# Designing a minibinder for a Streptomyces heme-binding protein

The target is a Streptomyces heme-binding protein, or possibly one domain of it: MRGSVTVLDAGGHLLGFRRDDAAVLISGETSTRKAYTALQLDTPTADLVELVRPDGLFHTLPTALDRPLLFLAGGVPLHRDGRLIGAIGFGGGAPEQDHRIVTAAIAEADLA

The starting design is a helical minibinder of 64 residues: SEAEELVKEAIGMVEFVNENGLGESAKDKVILKIIMYIIVIRYMLKDPKKEEYIEELKELIKQL

Predicted complex (target, then binder):
């Protein structure tokens, strides 16, 4: 997959970022914003898409913060022993594909 | 493949990190980085630097 991955710690600080040289440049920004959004809301961004639609319960949430959020699938928070420890975002593919990549990698690490 | 075996080795290091005498914050950060490297190695377009990323992961874990 031509894309970018961003990893943030629990405080929202950048732990790691990698972009495929062939990935569209915006994928770096989207991967970072997806991770940030998932971290801020402790919710996979895939689950937020419906909530922020015009008819959704939280349709005003995108305007609630000073920092830009991105409500596209591909951001996932990570918990360890019940604690939110950070978040991971992937950008560059279709949003559902980006989400599957992140969740598959998390599942691989848990299955060890 | 060599890349697939290295990913499995990285996953096994998650268990090692859990047994290490590190503080919980340091363990959390290493686990997050391991997941990043799994994504890079398995799911991103093959980068000529892939072997370097695997060695970075191994060195990170050794420094714990």
């Amino acid at each position: 997959m031509r894309g970018s991955v961003t990893v943030l710690d629990a405080g929202g600080h950048l732990l790691g970022f990698r972009r495929d040289d062939a990935a569209v440049l915006i994928s770096g920004e989207t991967s970072t914003r997806k991770a940030y959004t998932a971290l801020q809301l402790d919710t996979p961004t895939a689950d937020l898409v419906e909530l922020v639609r015009p008819d959704g319960l939280f349709h005003t949430l995108p305007t609630a913060l000073d920092r830009p959020l991105l409500f596209l699938a591909g951001g996932v928070p990570l918990h360890r022993d019940g604690r939110l420890i950070g978040a991971i975002g992937f950008g560059g593919g279709a949003p559902e594909q980006d989400h599957r990549i992140v969740t598959a990698a998390i599942a691989e690490a848990d299955l060890a | 493949s060599e890349a697939e075996e290295l990913v499995k080795e990285a996953i096994g290091m998650v268990e090692f990190v859990n047994e290490n005498g590190l503080g919980e914050s340091a363990k959390d950060k290493v686990i997050l980085k391991i997941i990043m490297y799994i994504i890079v190695i398995r799911y991103m377009l093959k980068d000529p630097k892939k072997e370097e990323y695997i060695e970075e992961l191994k060195e990170l874990i050794k420094q714990l």

The binder lays its second helix across a sheet and a neighbouring helix of the target. The sheet presents nonpolar side chains, including Val5, Val7, Leu15, Leu78, Ile88 and Phe90, and the target helix adds Ile101, Ala105 and Ala109. Around them lie the target's charged Arg18, Arg80, Arg83 and Glu108.

Every structure and binding effect here comes from computation, not measurement. Each design applies replacements to the binder's current lead, initially the starting sequence, and is compared with that lead.

## 1. What does Ile35Leu do to the interface?

Ile35, on the binder's second helix, sits among the target's Leu78, Ile88, Ala105, Ile106 and Ala109.

Prediction: Binding is unchanged, and the starting design remains the lead. Leucine gives up the alanines but reaches the target's Leu111. With the same size and nonpolar character as isoleucine, it probably fills the space about as well.

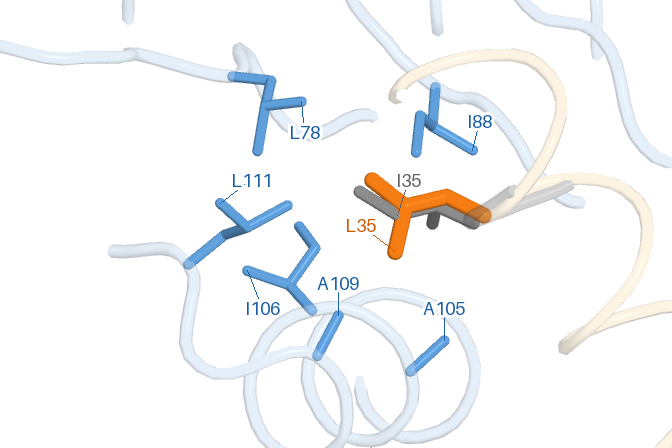
Ile35Leu beside the target's Leu78, Ile88, Ala105 and Leu111, with the old side chain in gray, the new one in orange and target residues in blue. These views use one predicted model apiece and draw its polar contacts as dashes; some don't hold up in repeat predictions, and the text doesn't count them.

## 2. How does Ile11Thr + Glu24Asp fare?

Ile11, on the binder's first helix, rests against the target's Glu108, Ala109 and Ala112. Glu24, on the second, forms a salt bridge with the target's Arg80 but also lies near its negative Asp81.

Prediction: The modelled interaction holds level, and the lead stays. Threonine loses Ala109, while the shorter aspartate makes no lasting contact. Giving up an attraction and a repulsion together may cost little.

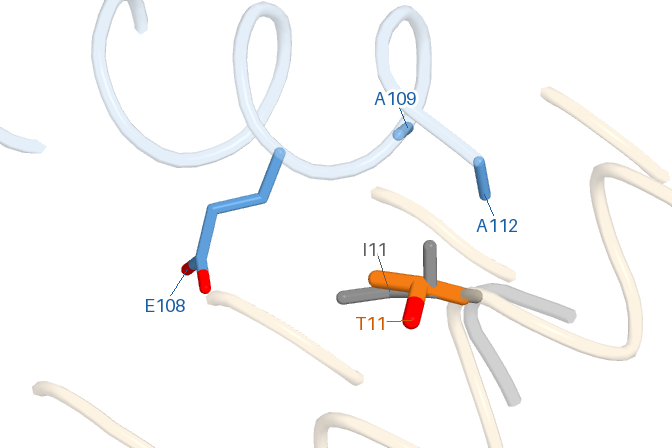
Ile11Thr with the target's Glu108, Ala109 and Ala112.

## 3. What happens with Glu15Lys?

Glu15, on the binder's first helix, touches Ala112 at the end of the target chain.

Prediction: Binding is improved, and this design becomes the current lead. Lysine lies against the target's Ala109 and Asp110, and a positive charge plausibly suits this acidic stretch better than a negative one.

Other contacts shift too, so the gain may be partly indirect. The binder's Lys29 forms a salt bridge with the target's Asp9, and its Glu24 trades the Arg80 salt bridge for a backbone hydrogen bond.

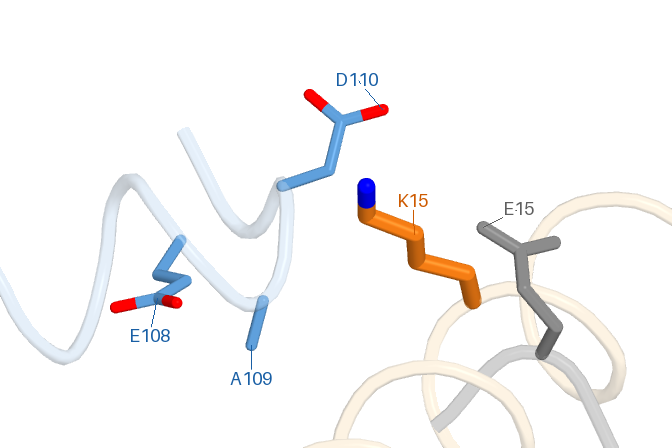
Glu15Lys near the target's Glu108, Ala109 and Asp110, with the old binder laid onto the new pose.

## 4. Where does Glu5Asp + Ile11Val lead?

Both positions lie on the binder's first helix. Glu5 has no regular partner on the target, and Ile11 now touches only the target's Glu108.

Prediction: The modelled interaction gets weaker, so the pair is dropped. Asp5 stays clear of the target and Val11 still meets Glu108, but the binder's Lys15 loses Ala109 and Asp110. Aspartate and valine both favor helices less than the residues they replace, which might unsettle this one. Neither can be blamed individually.

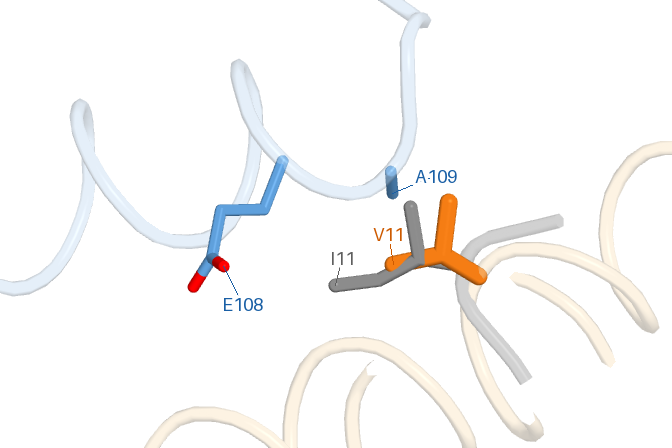
Ile11Val with the target's Glu108 and Ala109.

## 5. What is the effect of Lys27Gln?

Lys27, on the binder's second helix, just grazes the target's Arg80.

Prediction: Binding is unchanged, and the lead keeps its lysine. Glutamine makes a hydrogen bond to Arg80, but at the rim of an interface such a bond may do little more than replace one with water.

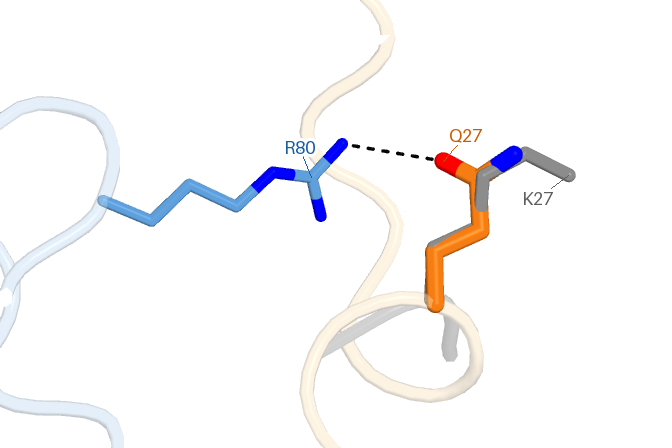
Lys27Gln beside the target's Arg80.

## 6. How does the interface respond to Leu32Tyr?

Leu32 points from the binder's second helix into the target's sheet, meeting Val7, Leu15, Leu78, Ile85 and Gly86.

Prediction: Binding is reduced, and leucine stays. Tyrosine keeps those neighbours and even adds a hydrogen bond to the backbone of Ile85, though the binder's Lys29 loses its salt bridge to the target's Asp9. The large, rigid ring may fit this nonpolar patch less comfortably than leucine does.

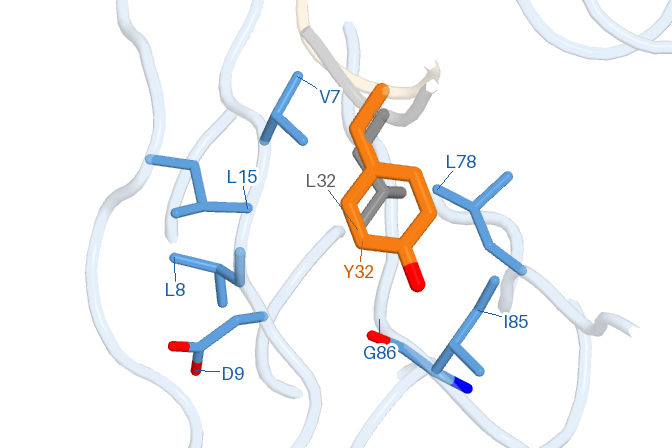
Leu32Tyr among the target's Val7, Leu15, Leu78, Ile85 and Gly86.

## 7. What comes of Leu6Met + Lys33Tyr?

Leu6, on the binder's first helix, makes no persistent contact with the target. Lys33, on the second, leans against the target's Leu15.

Prediction: The modelled interaction gets much stronger, and both replacements enter the current lead. Tyrosine covers Leu15 and hydrogen-bonds to its backbone, while methionine brushes the target's Arg18. Elsewhere, the binder's Ile31 reaches the target's Leu111 and its Glu24 regains the Arg80 salt bridge, while Ile11 and Lys15 lose their contacts.

Removing a charge from beside a nonpolar residue could help, as could a subtle change in how the helices sit. Because the replacements arrive together, neither can claim the gain.

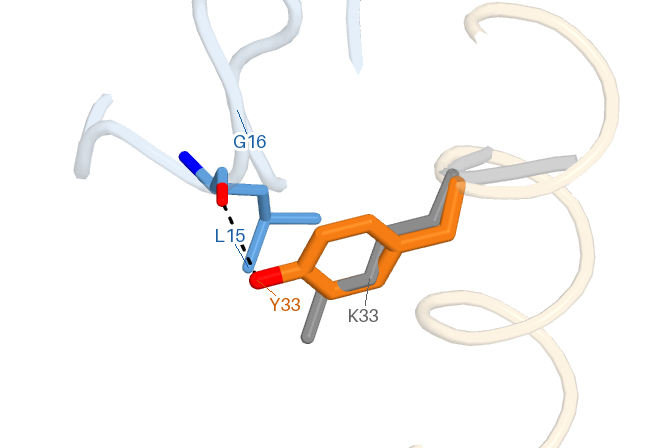
Lys33Tyr with the target's Leu15 and Gly16.

## 8. What does Ile35Asp change?

In the current lead, the binder's Ile35 nestles against the target's Leu78, Ile88, Ala105 and Ala109.

Prediction: Binding is reduced, and the replacement is discarded. Aspartate makes only faint contact with these residues and Leu111. Burying a charge without a partner is probably costly, which would explain why this position accepts leucine but not aspartate.

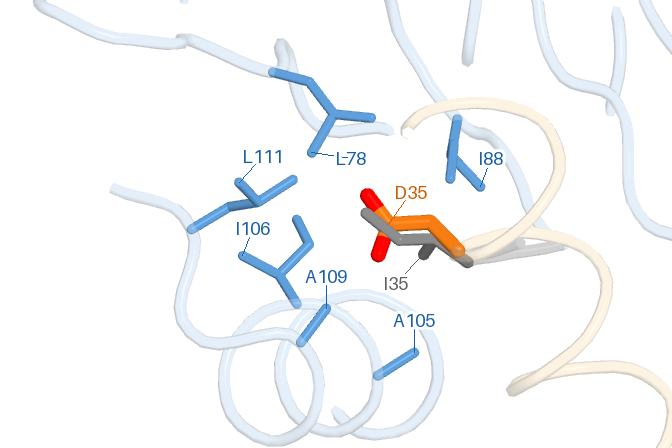
Ile35Asp among the target's Leu78, Ile88, Ala105, Ala109 and Leu111.

## 9. How does Ser25Glu + Tyr33Gln compare?

Ser25, early in the binder's second helix, does not engage the target. Tyr33 lies over the target's Leu15 and bonds to its backbone.

Prediction: The modelled interaction is about the same, so the lead stands. Glu25 finds no partner, and Gln33 only skims Leu15, without the hydrogen bond. The ring and its bond therefore seem dispensable, and are unlikely to explain the large gain in design 7 by themselves.

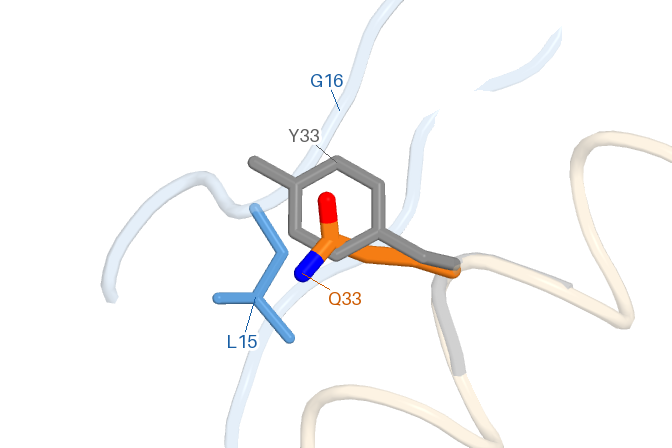
Tyr33Gln next to the target's Leu15 and Gly16.

## 10. What follows from Ile61Val?

Ile61, on the binder's third helix, touches the target's Ala109.

Prediction: Binding is unchanged, and isoleucine is retained. The smaller valine makes light contact with the target's Ala109 and Leu111, while the binder's Met36 loses touch with the target's Phe17. Position 61 appears peripheral enough to spare a methyl group.

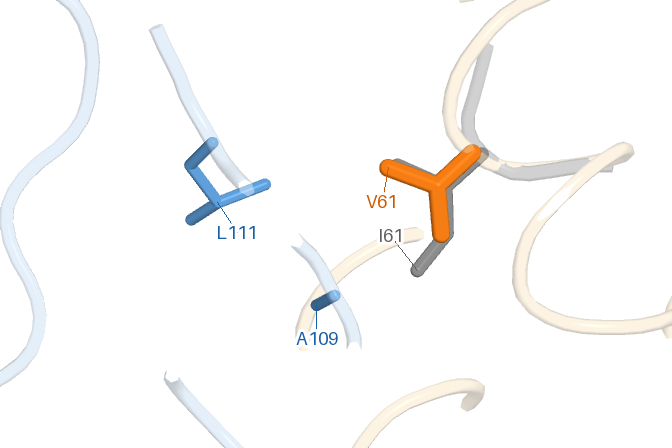
Ile61Val near the target's Ala109 and Leu111.

## 11. What does the model make of Ile39Leu?

Ile39, on the binder's second helix, fits between Val5 and Phe90 of the target's sheet and Ile101 and Ala105 of its helix.

Prediction: The modelled interaction is neither stronger nor weaker, and the lead stays. Leucine keeps all these contacts and adds the target's Val102. Either branched shape seems able to bridge sheet and helix.

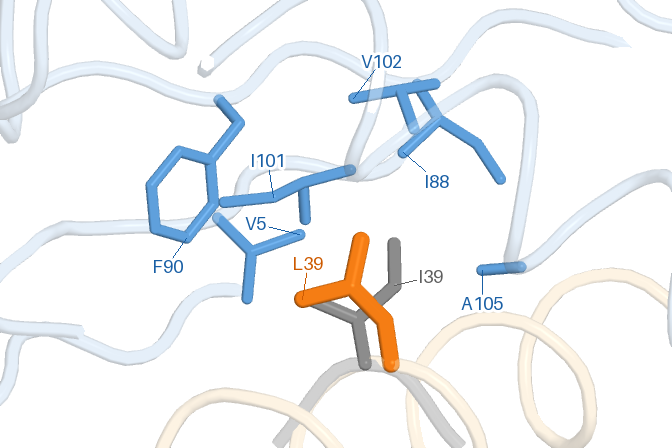
Ile39Leu with the target's Val5, Phe90, Ile101, Val102 and Ala105.

## 12. How does Tyr43Phe play out?

Tyr43, near the end of the binder's second helix, rests on the target's Ile101 and makes a backbone-to-backbone hydrogen bond with its Met1.

Prediction: Binding is unchanged, so tyrosine remains. Phenylalanine preserves both interactions. Neither depends on the hydroxyl group, which is probably why its removal goes unnoticed.

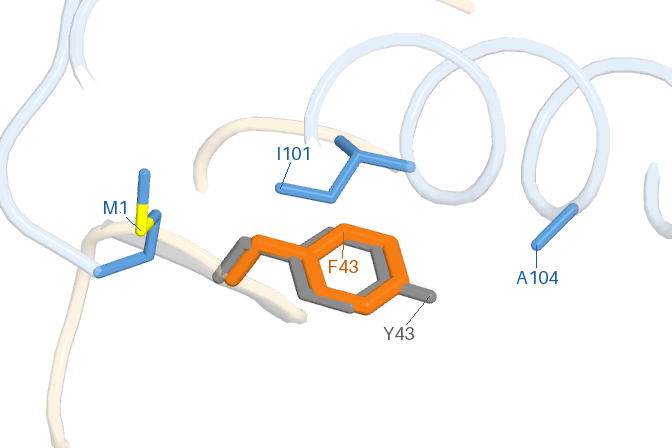
Tyr43Phe with the target's Met1, Ile101 and Ala104.

## 13. What results from Met44Phe?

Met44, at the end of the binder's second helix, lies against the target's Arg18, Arg19, Asp20 and Phe90.

Prediction: The modelled interaction stays level, and methionine is kept. The ring loses Arg19 but reaches the target's Gly3 and Ser4, while the binder's Ile38 slips away from the target's Ala105. This spot appears to have room for an aromatic side chain without rewarding it.

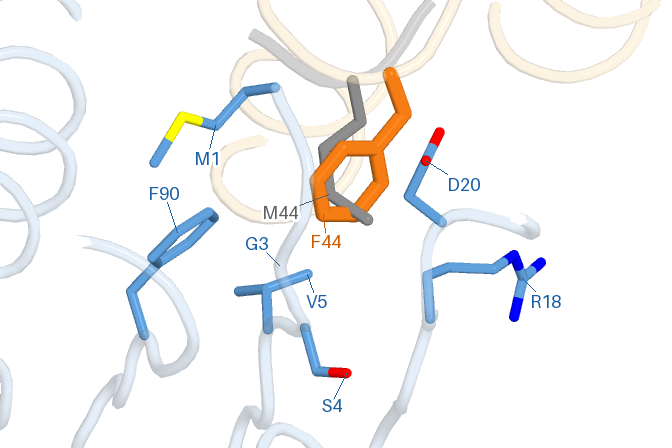
Met44Phe among the target's Gly3, Ser4, Arg18, Asp20 and Phe90.

## 14. What happens with Lys27His?

The binder's Lys27 still has only glancing contact with the target's Arg80.

Prediction: Binding is unchanged, and the lead carries on. Histidine touches Arg80 just as lightly, and the binder's Glu24 picks up a salt bridge with the target's Arg83. With lysine, glutamine and histidine faring alike, position 27 probably contributes little.

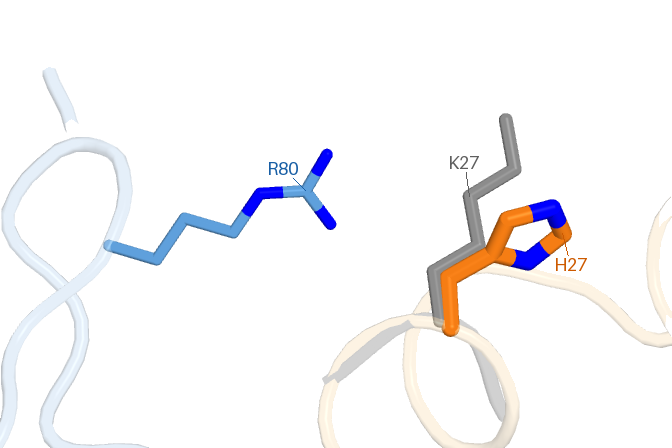
Lys27His beside the target's Arg80.

## 15. What is the effect of Glu24Ser?

In the current lead, the binder's Glu24 pairs with the target's Arg80 while sitting close to its similarly negative Asp81.

Prediction: The modelled interaction shows no real change, and glutamate stays. Serine merely brushes the target's Arg80 and Arg83, and the backbone hydrogen bond that appears between the binder's Leu64 and Arg80 brings no net gain. As in design 2, the lost salt bridge may be offset by relief from Asp81.

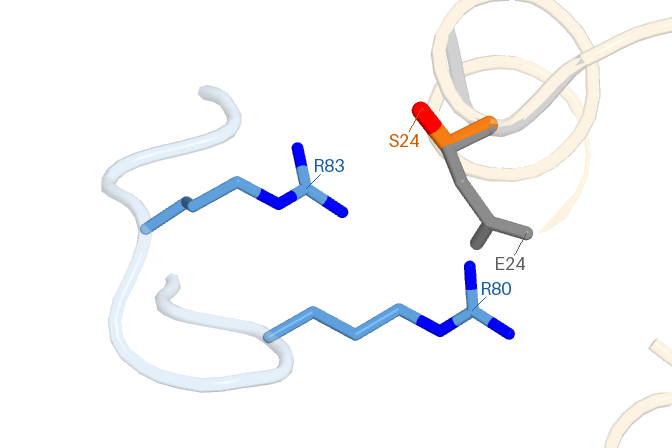
Glu24Ser with the target's Arg80 and Arg83.

## 16. How does Ile39Gln fare?

The binder's Ile39 spans the target's sheet and helix, touching Val5, Phe90, Ile101 and Ala105.

Prediction: Binding is reduced, and the lead keeps isoleucine. Glutamine meets Ile101, Val102 and Ala105 on the target's helix but loses Val5 and Phe90 on the sheet. Surrounding contacts shift just as they do with leucine, so the likely cause is the polar amide, a poor match for this nonpolar hollow.

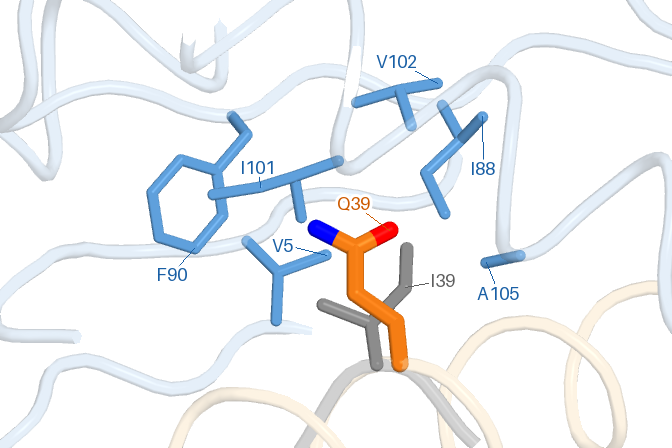
Ile39Gln with the target's Val5, Phe90, Ile101, Val102 and Ala105.

## What this target wants from a binder

The best overall is design 7, which carries Leu6Met + Glu15Lys + Lys33Tyr and has much stronger predicted binding than the start: SEAEEMVKEAIGMVKFVNENGLGESAKDKVILYIIMYIIVIRYMLKDPKKEEYIEELKELIKQL

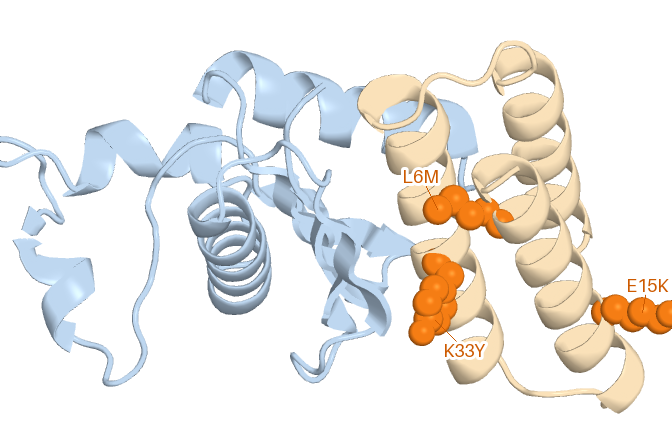
The whole final complex, with the target in pale blue, the binder in pale orange and side chains that differ from the start as orange spheres.

The predictions favor a nonpolar stripe along the binder's second helix, with branched aliphatic side chains at its centre. Position 32 prefers leucine to tyrosine against the target's Val7, Leu15 and Leu78. Position 35, over the target's Leu78 and Ile88, and position 39, over its Val5 and Phe90, each accept isoleucine or leucine. Further along, either tyrosine or phenylalanine serves at 43, and methionine or phenylalanine at 44.

The binder's Met36 also lies on the sheet, and its Asp28 and Arg42 form salt bridges with the target's Arg80 and Arg83 and with its Glu108, respectively. These residues are never varied, so their importance is untested.

Around the edge, the predictions favor lysine over glutamate at 15, near the target's acidic helix end, although its direct contacts do not persist in the final model. They also favor Met6 together with an uncharged residue at 33, without showing which matters more. Positions 24, 27 and 61 tolerate the replacements tried.

The changes to avoid are aspartate at 35, glutamine at 39, tyrosine at 32, and the pairing of Asp5 with Val11. In these models, an extra hydrogen bond or salt bridge is no assurance of stronger binding, while a polar side chain in the nonpolar centre weakens it at both positions tried.